Researcher: A lone phenylalanine sits among the aliphatic and acidic residues of a helix on our target, a DUF1659 domain-containing protein from Enterococcaceae.

The target sequence is: MEKIFDSKKSILTFKAVGDDKPRKQTLANLKESATDENILDLGDIFDSLAPKDEPLERLSIVNTHHYDM

The starting antibody Fv is: VH: EVQLVQSGAEVKKPGASVKVSCKASGYTFWVDFDHWVRQAPGQGLEWIGGILSDYSVLKYRQKFQGRVTMTADTSTSTVYMELSSLRSEDTAVYYCARYFYDPDTGRFIMGFAVWGQGTLVTVSS VL: DVQVTQSPSSLSASVGDRVTITCRSSQSLLSSSGRNRLSWYLHKPGKAPQLLIYEASNRASGVPDRFSGSGSGTDFTLTISSLQPEDFATYYCMQALRMPYTFGQGTKVEIK

Here is the predicted structure of the unmutated complex.
């Protein structure tokens, strides 16, 4: 029985402005082989697009796998 | 290795538009971050804008806003830059460039690691 | 906009000399991840620019080890430890902390 890869994505959360909810950007369809360093580098690219007062605050990585029973 | 090949030189009159293409070949990463940079005669390098087509992200330097349009055709791995209302000061060599994941080193290169050969655009009366 | 300023604008040097070029930013180039978003390029007439150094100090693939980068925050240096005839070129720093990305004005290196 083998663990089977389904998907990998990252969720970028930017600093909230005032009382607003934090803005989020999803990086979907990451390859299984993408390293944490690769994903952090993508985060830096998106941080360079962000307004000065809304820098990247959190980067989350979501991996989904399944077993066929 | 990734190569960027640009369309050929153009001669235009003031007020016209030009559209330069940049085709990528070889290995590509799932996220391509393409940029346009120009150099006018006797001047330094000037960033025009960038496109991250997989996420529909597009940014231009403000001085070009309203005159420049960047688009991507992922089916042909080609990025385009169109500059309208041309002036003589738009005479320059235009380069495409990209950030790059290097499969040989396993590193994500956080700089313009790959450049097209350049396209001379001449705007003259 | 983040501005970067190079010094000197030009220099003349002999083969074998140590050459130092500086780049100063109007604000810190440290990203949220603590990495300096500063890169160095070599540009010769009629050729595309070439990446030398990224993230202040990392040498790009295929770049000779006589090229090195140093500095952090606002002050950065490109060093060529022993200048070679093929190093005649104009050198640019570029910040990529905030769009619009900006280049320094360039440093022309002439070899006698």
């Amino acid at each position: 029985m083998e663990k089977i890869f389904d998907s990998k994505k990252s969720i970028l959360t930017f600093k909230a402005v005032g009382d607003d909810k934090p803005r989020k950007q999803t990086l979907a369809n990451l390859k299984e082989s993408a390293t944490d360093e690769n994903i952090l580098d993508l985060g830096d690219i998106f941080d360079s697009l962000a307004p000065k007062d809304e820098p990247l605050e959190r980067l989350s990585i979501v991996n989904t796998h399944h077993y066929d029973m | 290795e990734v190569q960027l090949v640009q369309s050929g030189a153009e001669v235009k009159k003031p007020g016209a538009s030009v559209k330069v293409s940049c085709k990528a070949s070889g290995y590509t990463f799932w996220v391509d971050f393409d940029h346009w940079v120009r150099q006018a005669p006797g001047q330094g390098l000037e960033w025009i804008g960038g496109i991250l087509s997989d996420y529909s992200v597009l940014k231009y330097r403000q001085k070009f806003q309203g005159r420049v349009t960047m688009t991507a055709d992922t089916s042909t791995s080609t990025v385009y830059m169109e500059l309208s209302s041309l002036r003589s000061e738009d005479t320059a060599v235009y380069y495409c460039a990209r950030y790059f994941y290097d499969p040989d080193t396993g590193r994500f290169i956080m700089g313009f690691a790959v450049w097209g050969q350049g396209t001379l655009v001449t705007v003259s009366s | 906009d983040v501005q970067v300023t190079q010094s000197p604008s030009s220099l003349s040097a002999s083969v074998g000399d140590r050459v130092t070029i500086t780049c100063r930013s109007s604000q810190s180039l440290l990203s949220s991840s603590g990495r300096n978003r500063l890169s160095w390029y070599l540009h010769k007439p009629g050729k595309a620019p070439q990446l030398l150094i990224y993230e202040a100090s990392n040498r790009a693939s295929g770049v000779p080890d006589r090229f090195s980068g140093s500095g952090s925050g606002t002050d950065f240096t490109l060093t060529i430890s022993s200048l070679q005839p093929e190093d005649f070129a104009t050198y640019y720093c570029m910040q990529a902390l905030r769009m619009p990305y900006t280049f320094g004005q360039g440093t022309k290196v002439e070899i006698k």

Modeller: That is F46. Target residues take no prefix, while H: and L: mark the binder's heavy and light chains, each numbered sequentially. The structures and binding effects, however plausible, are computed rather than measured.

Initially, the heavy chain covers hydrophobic L42, I45 and F46, while light-chain arginines meet D41, D44 and D47.

Researcher: Predict what H:Y55L/H:K59D/H:Y99M/L:R35G does to target engagement.

Modeller: Probably much weaker engagement. In the parent sequence, H:Y55 lies against L27 and F46 and hydrogen-bonds to the A28 backbone, H:K59 grazes L49, H:Y99 meets I45, and L:R35 pairs with D41. The variant has no reliable pose, so lost aromatic packing and charge pairing are only possible causes.

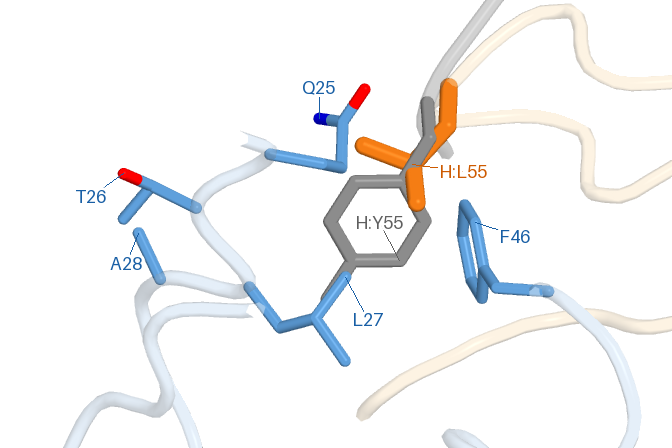
H:Y55L near L27, A28 and F46, with the old side chain gray, the new orange and target residues blue. In every panel, a dashed line is a polar contact in that particular model; only those that persist from model to model count as bonds in the text.

Researcher: Would H:Y101N/L:S31D/L:R37A/L:L97F bind more weakly than the parent sequence, or more strongly?

Modeller: More weakly, most likely. L:A37 loses the arginine's hydrogen bond to the D44 backbone, and L:D31 puts a negative charge beside that same acid, probably repelling it. The pose shifts, taking H:Y99 and H:M110 off I45.

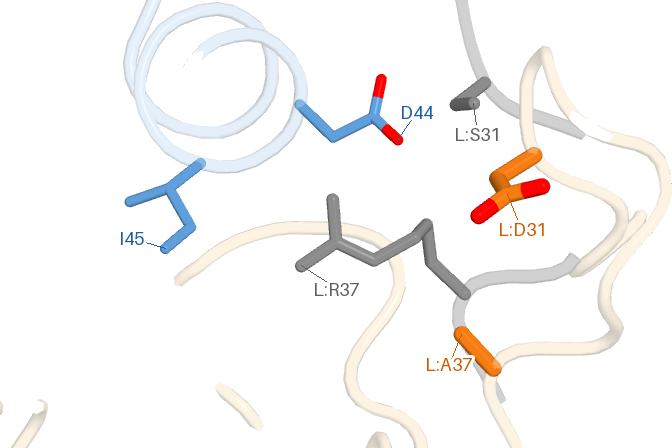
L:R37A and L:S31D near D44 and I45.

Researcher: Is H:F108Y/L:S32Y/L:A96L/L:R98Y favourable or unfavourable for binding?

Modeller: Neither; the prediction is neutral. H:Y108 keeps D41 and L42. Where serine hardly reaches the target, L:Y32 contacts G43, D44, D47 and L56 and hydrogen-bonds to the L40 backbone. However, L:Y98 gives up the salt bridge to D47, so gains and losses may cancel.

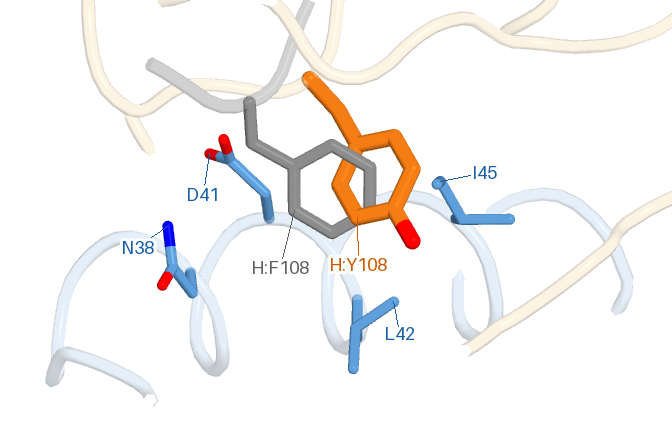
H:F108Y near D41, L42 and I45.

Researcher: Relative to the parent sequence, would H:F33Q/L:R35Y/L:R98Q/L:M99H raise or lower binding?

Modeller: Lower it sharply, the predictions suggest. The mutations remove the arginines paired with D41 and D47 and put polar residues where hydrophobic ones meet I45 and L49. Either could hurt, but no dependable pose emerges to distinguish them.

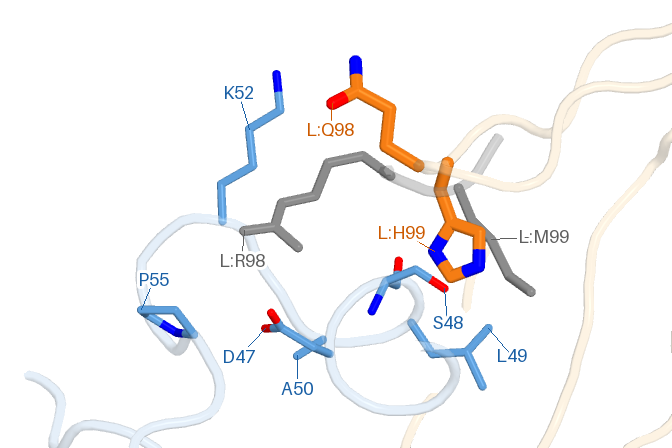
L:M99H and L:R98Q near D47, S48 and L49.

Researcher: What consequence would H:K59Y have for engagement?

Modeller: Probably none. Tyrosine rests against L49, which lysine only brushes, but the salt bridge between L:R98 and D47 disappears, perhaps offsetting that. The starting design remains the parent sequence.

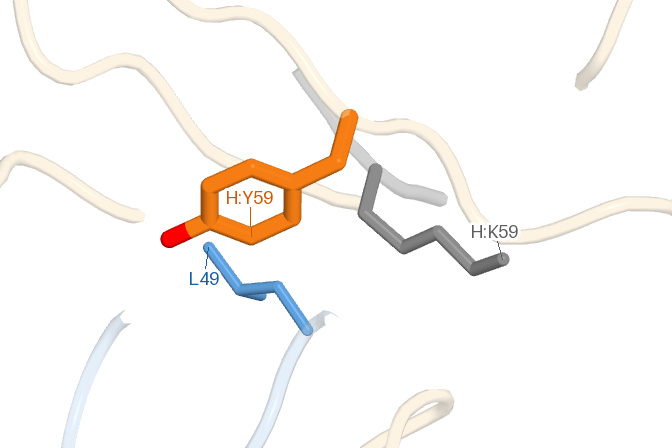
H:K59Y beside L49.

Researcher: Would H:W30Y/H:Y55N/L:S31N/L:R98W be a weaker or stronger binder?

Modeller: Far weaker, most likely. The parent sequence sets H:W30 against L30, K31 and A34, H:Y55 against L27 and F46, and L:R98 against D47. Small, polar asparagine may cover F46 poorly, though the variant's placement is too uncertain to assign blame.

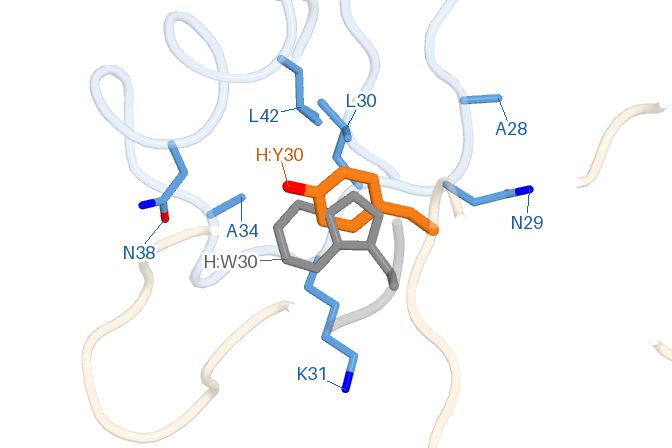
H:W30Y near L30, K31 and A34.

Researcher: State whether H:W30S/H:L52F/H:Y101V/L:R98L is favourable for binding.

Modeller: Unfavourable, as modelled. H:S30 loses the tryptophan's contacts, and L:L98 exchanges the D47 salt bridge for contact with K52. H:F52 meets F46 just as leucine does, so the larger ring apparently offers little compensation.

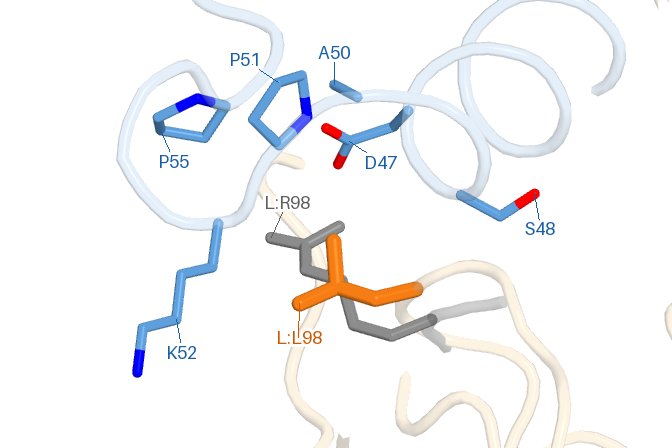
L:R98L near D47 and K52.

Researcher: Would L:S32F be expected to raise or lower binding?

Modeller: It is expected to raise it greatly, and this becomes the parent sequence. Serine only skims D47 and L56, whereas phenylalanine lies against L40, L56, E57, R58 and L59. Neighbouring L:S33 also gains a backbone hydrogen bond to D44. The ring probably buries surface between helix and strand that serine leaves open. The earlier tyrosine sits more toward the helix, but its accompanying mutations prevent a clean comparison.

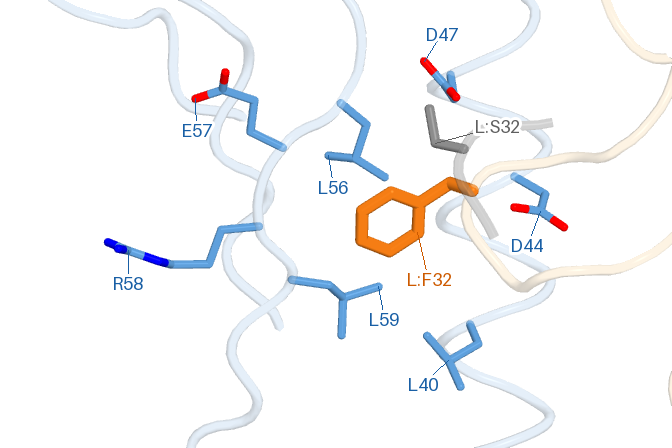
L:S32F near L40, L56, E57, R58 and L59.

Researcher: Predict how H:Y99V/L:R37Y/L:R98Q/L:Y101F affects engagement.

Modeller: Probably weaker engagement. H:V99 no longer reaches I45, L:Q98 loses the D47 salt bridge, and L:F101 lacks the hydroxyl that bonds to S48. L:F32 also slips off R58 and L59. A new hydrogen bond from L:Y37 to D44 seems insufficient to compensate.

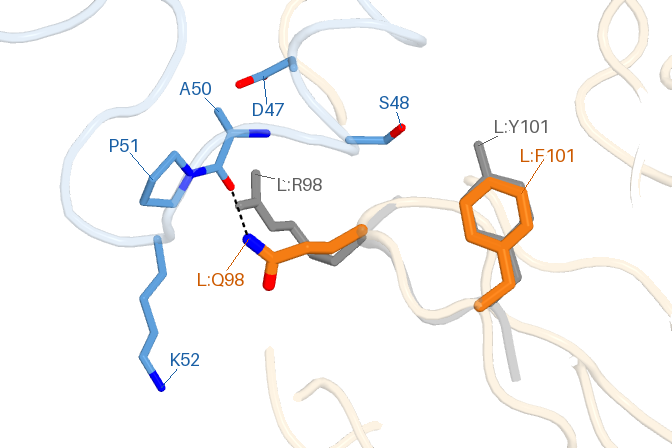
L:R98Q and L:Y101F near D47, S48 and A50.

Researcher: Would H:W30L bind more weakly or more strongly than the parent sequence?

Modeller: Probably neither; they are predicted to be roughly equal. Leucine keeps A34 and L42 and trades K31 for N38, while H:F29 picks up K31 and A34. A smaller hydrophobic side chain appears sufficient, though the mutation is not kept.

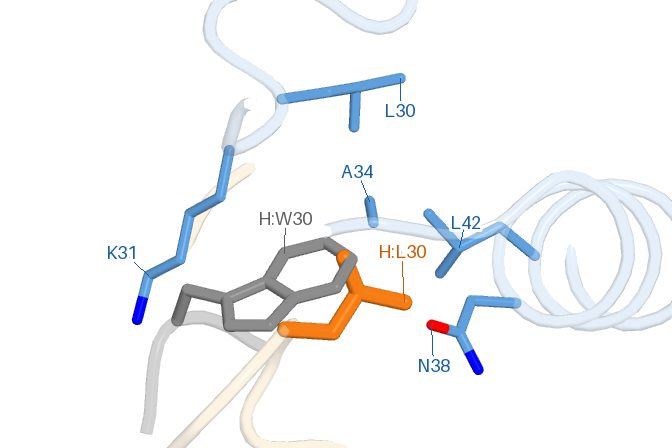
H:W30L near K31, A34, N38 and L42.

Researcher: Is H:Y99F/L:S31N/L:F32V/L:R35S favourable or unfavourable?

Modeller: Unfavourable, by prediction. L:V32 loses the ring's contacts, presumably being too short. L:S35 loses the D41 salt bridge, hydrogen bonds from L:S31 and L:S33 to D44 vanish, and H:F99 has no lasting hold on I45.

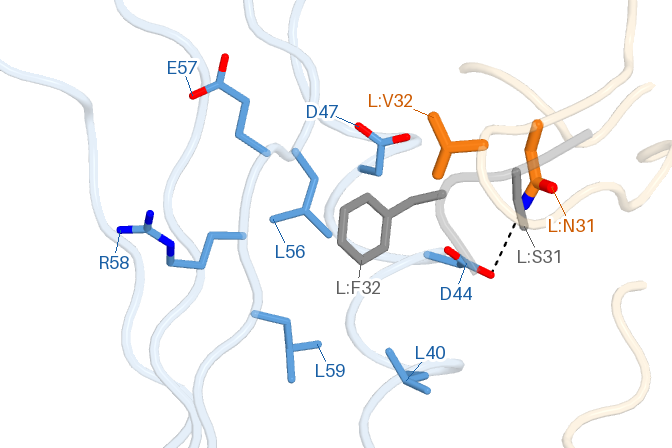
L:F32V and L:S31N near L40, D44 and L56.

Researcher: Relative to the parent sequence, would L:R98K raise or lower binding?

Modeller: Neither; binding is likely unchanged. Lysine preserves the D47 salt bridge and the hydrogen bonds to the D47 and A50 backbones, adding contact with S48. Either positive side chain seems to serve, and arginine stays.

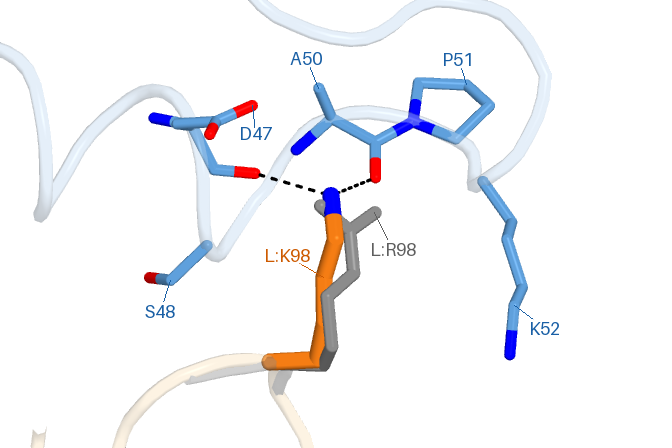
L:R98K near D47, S48 and A50.

Researcher: What do you predict for engagement with L:Y101F alone?

Modeller: Probably no change. The hydrogen bond to S48 goes, but the ring rests against that serine. The hydroxyl therefore looks dispensable, and its loss alone is unlikely to explain the earlier variant containing this mutation. The parent sequence stands.

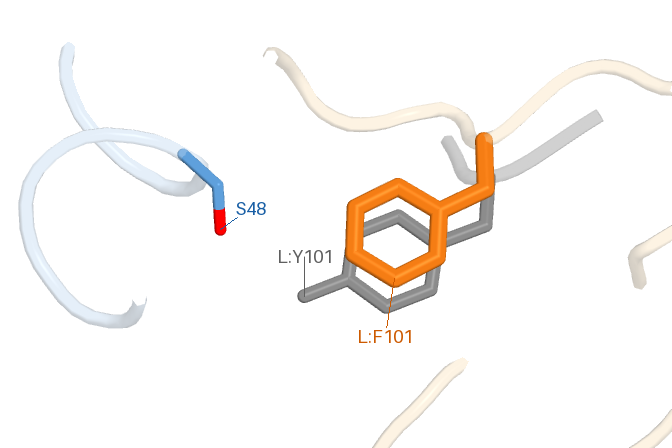
L:Y101F beside S48.

Researcher: Would H:F33H/H:L52I/H:Y55R/L:R35N bind more weakly or more strongly?

Modeller: More weakly, most likely. H:H33 and H:I52 retain I45 and F46 respectively. H:R55 keeps the hydrogen bond to the A28 backbone but leaves L27 and F46, and L:N35 loses D41. A charged side chain may be a poor substitute for a ring on that hydrophobic patch, although the missing salt bridge could matter as much.

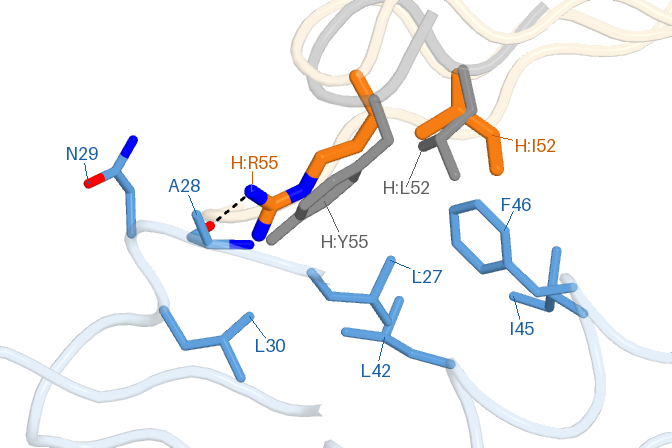
H:Y55R and H:L52I near L27, A28 and F46.

Researcher: State whether H:F29Y/H:G106N/L:R98Q/L:M99V is favourable or unfavourable.

Modeller: It is predicted to be favourable, and all four mutations enter the parent sequence. H:Y29 just reaches K31, H:N106 and L:V99 preserve backbone hydrogen bonds to N38 and S48 respectively, and L:Q98 leaves D47 and A50 for K52. L49 loses H:V57 but gains contact with H:F33 and a hydrogen bond from H:K59 to its backbone. That rearrangement may help, but the contacts do not clearly explain the gain or single out a mutation.

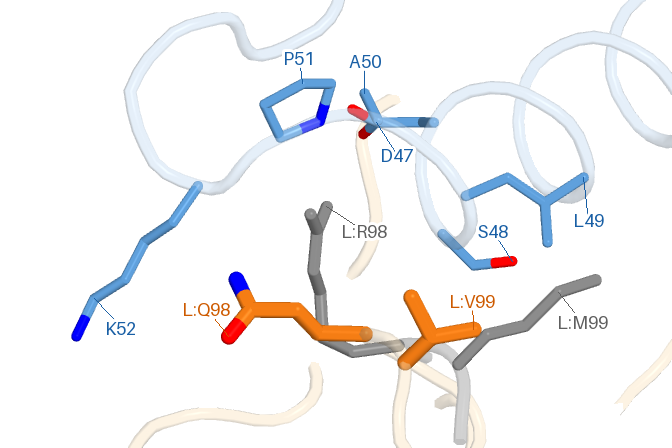
L:R98Q and L:M99V near D47, S48, L49 and K52.

Researcher: Which design is best overall?

Modeller: The one carrying H:F29Y/H:G106N/L:S32F/L:R98Q/L:M99V, with a confidently modelled interface and far better predicted binding than the start.

Its sequence is: VH: EVQLVQSGAEVKKPGASVKVSCKASGYTYWVDFDHWVRQAPGQGLEWIGGILSDYSVLKYRQKFQGRVTMTADTSTSTVYMELSSLRSEDTAVYYCARYFYDPDTNRFIMGFAVWGQGTLVTVSS VL: DVQVTQSPSSLSASVGDRVTITCRSSQSLLSFSGRNRLSWYLHKPGKAPQLLIYEASNRASGVPDRFSGSGSGTDFTLTISSLQPEDFATYYCMQALQVPYTFGQGTKVEIK

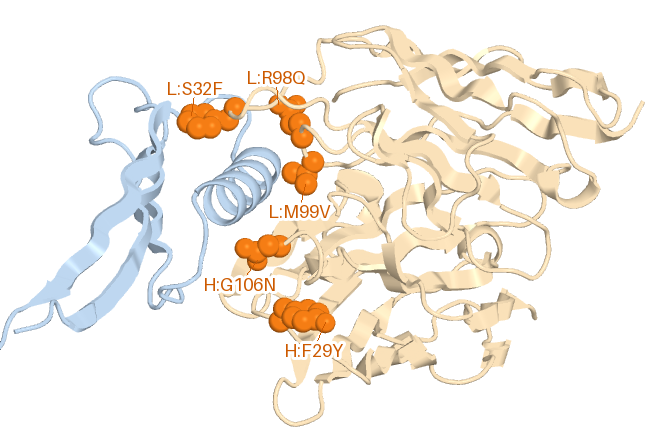
The final complex, with the target pale blue, the binder pale orange and side chains differing from the start as orange spheres.

Researcher: What does this target want from a binder?

Modeller: The predictions most clearly favour L:F32, a large hydrophobic ring reaching L56 through L59. They also favour hydrophobic cover over L42, I45, F46 and L49, supplied by H:V31, H:F33, H:L52, H:Y55, H:Y99, H:F108 and H:M110. The acids suit a positive L:R35 by D41 and small hydrogen-bonding side chains, L:S31 and L:S33, by D44.

There is latitude elsewhere: H:W30 can be leucine, L:Y101 can be phenylalanine, and the L:R98 salt bridge is not essential. The predictions discourage putting an acid beside D44, shrinking L:F32, or replacing H:Y55, H:Y99, L:R35 or L:R37, though these warnings rest largely on variants with several mutations at once.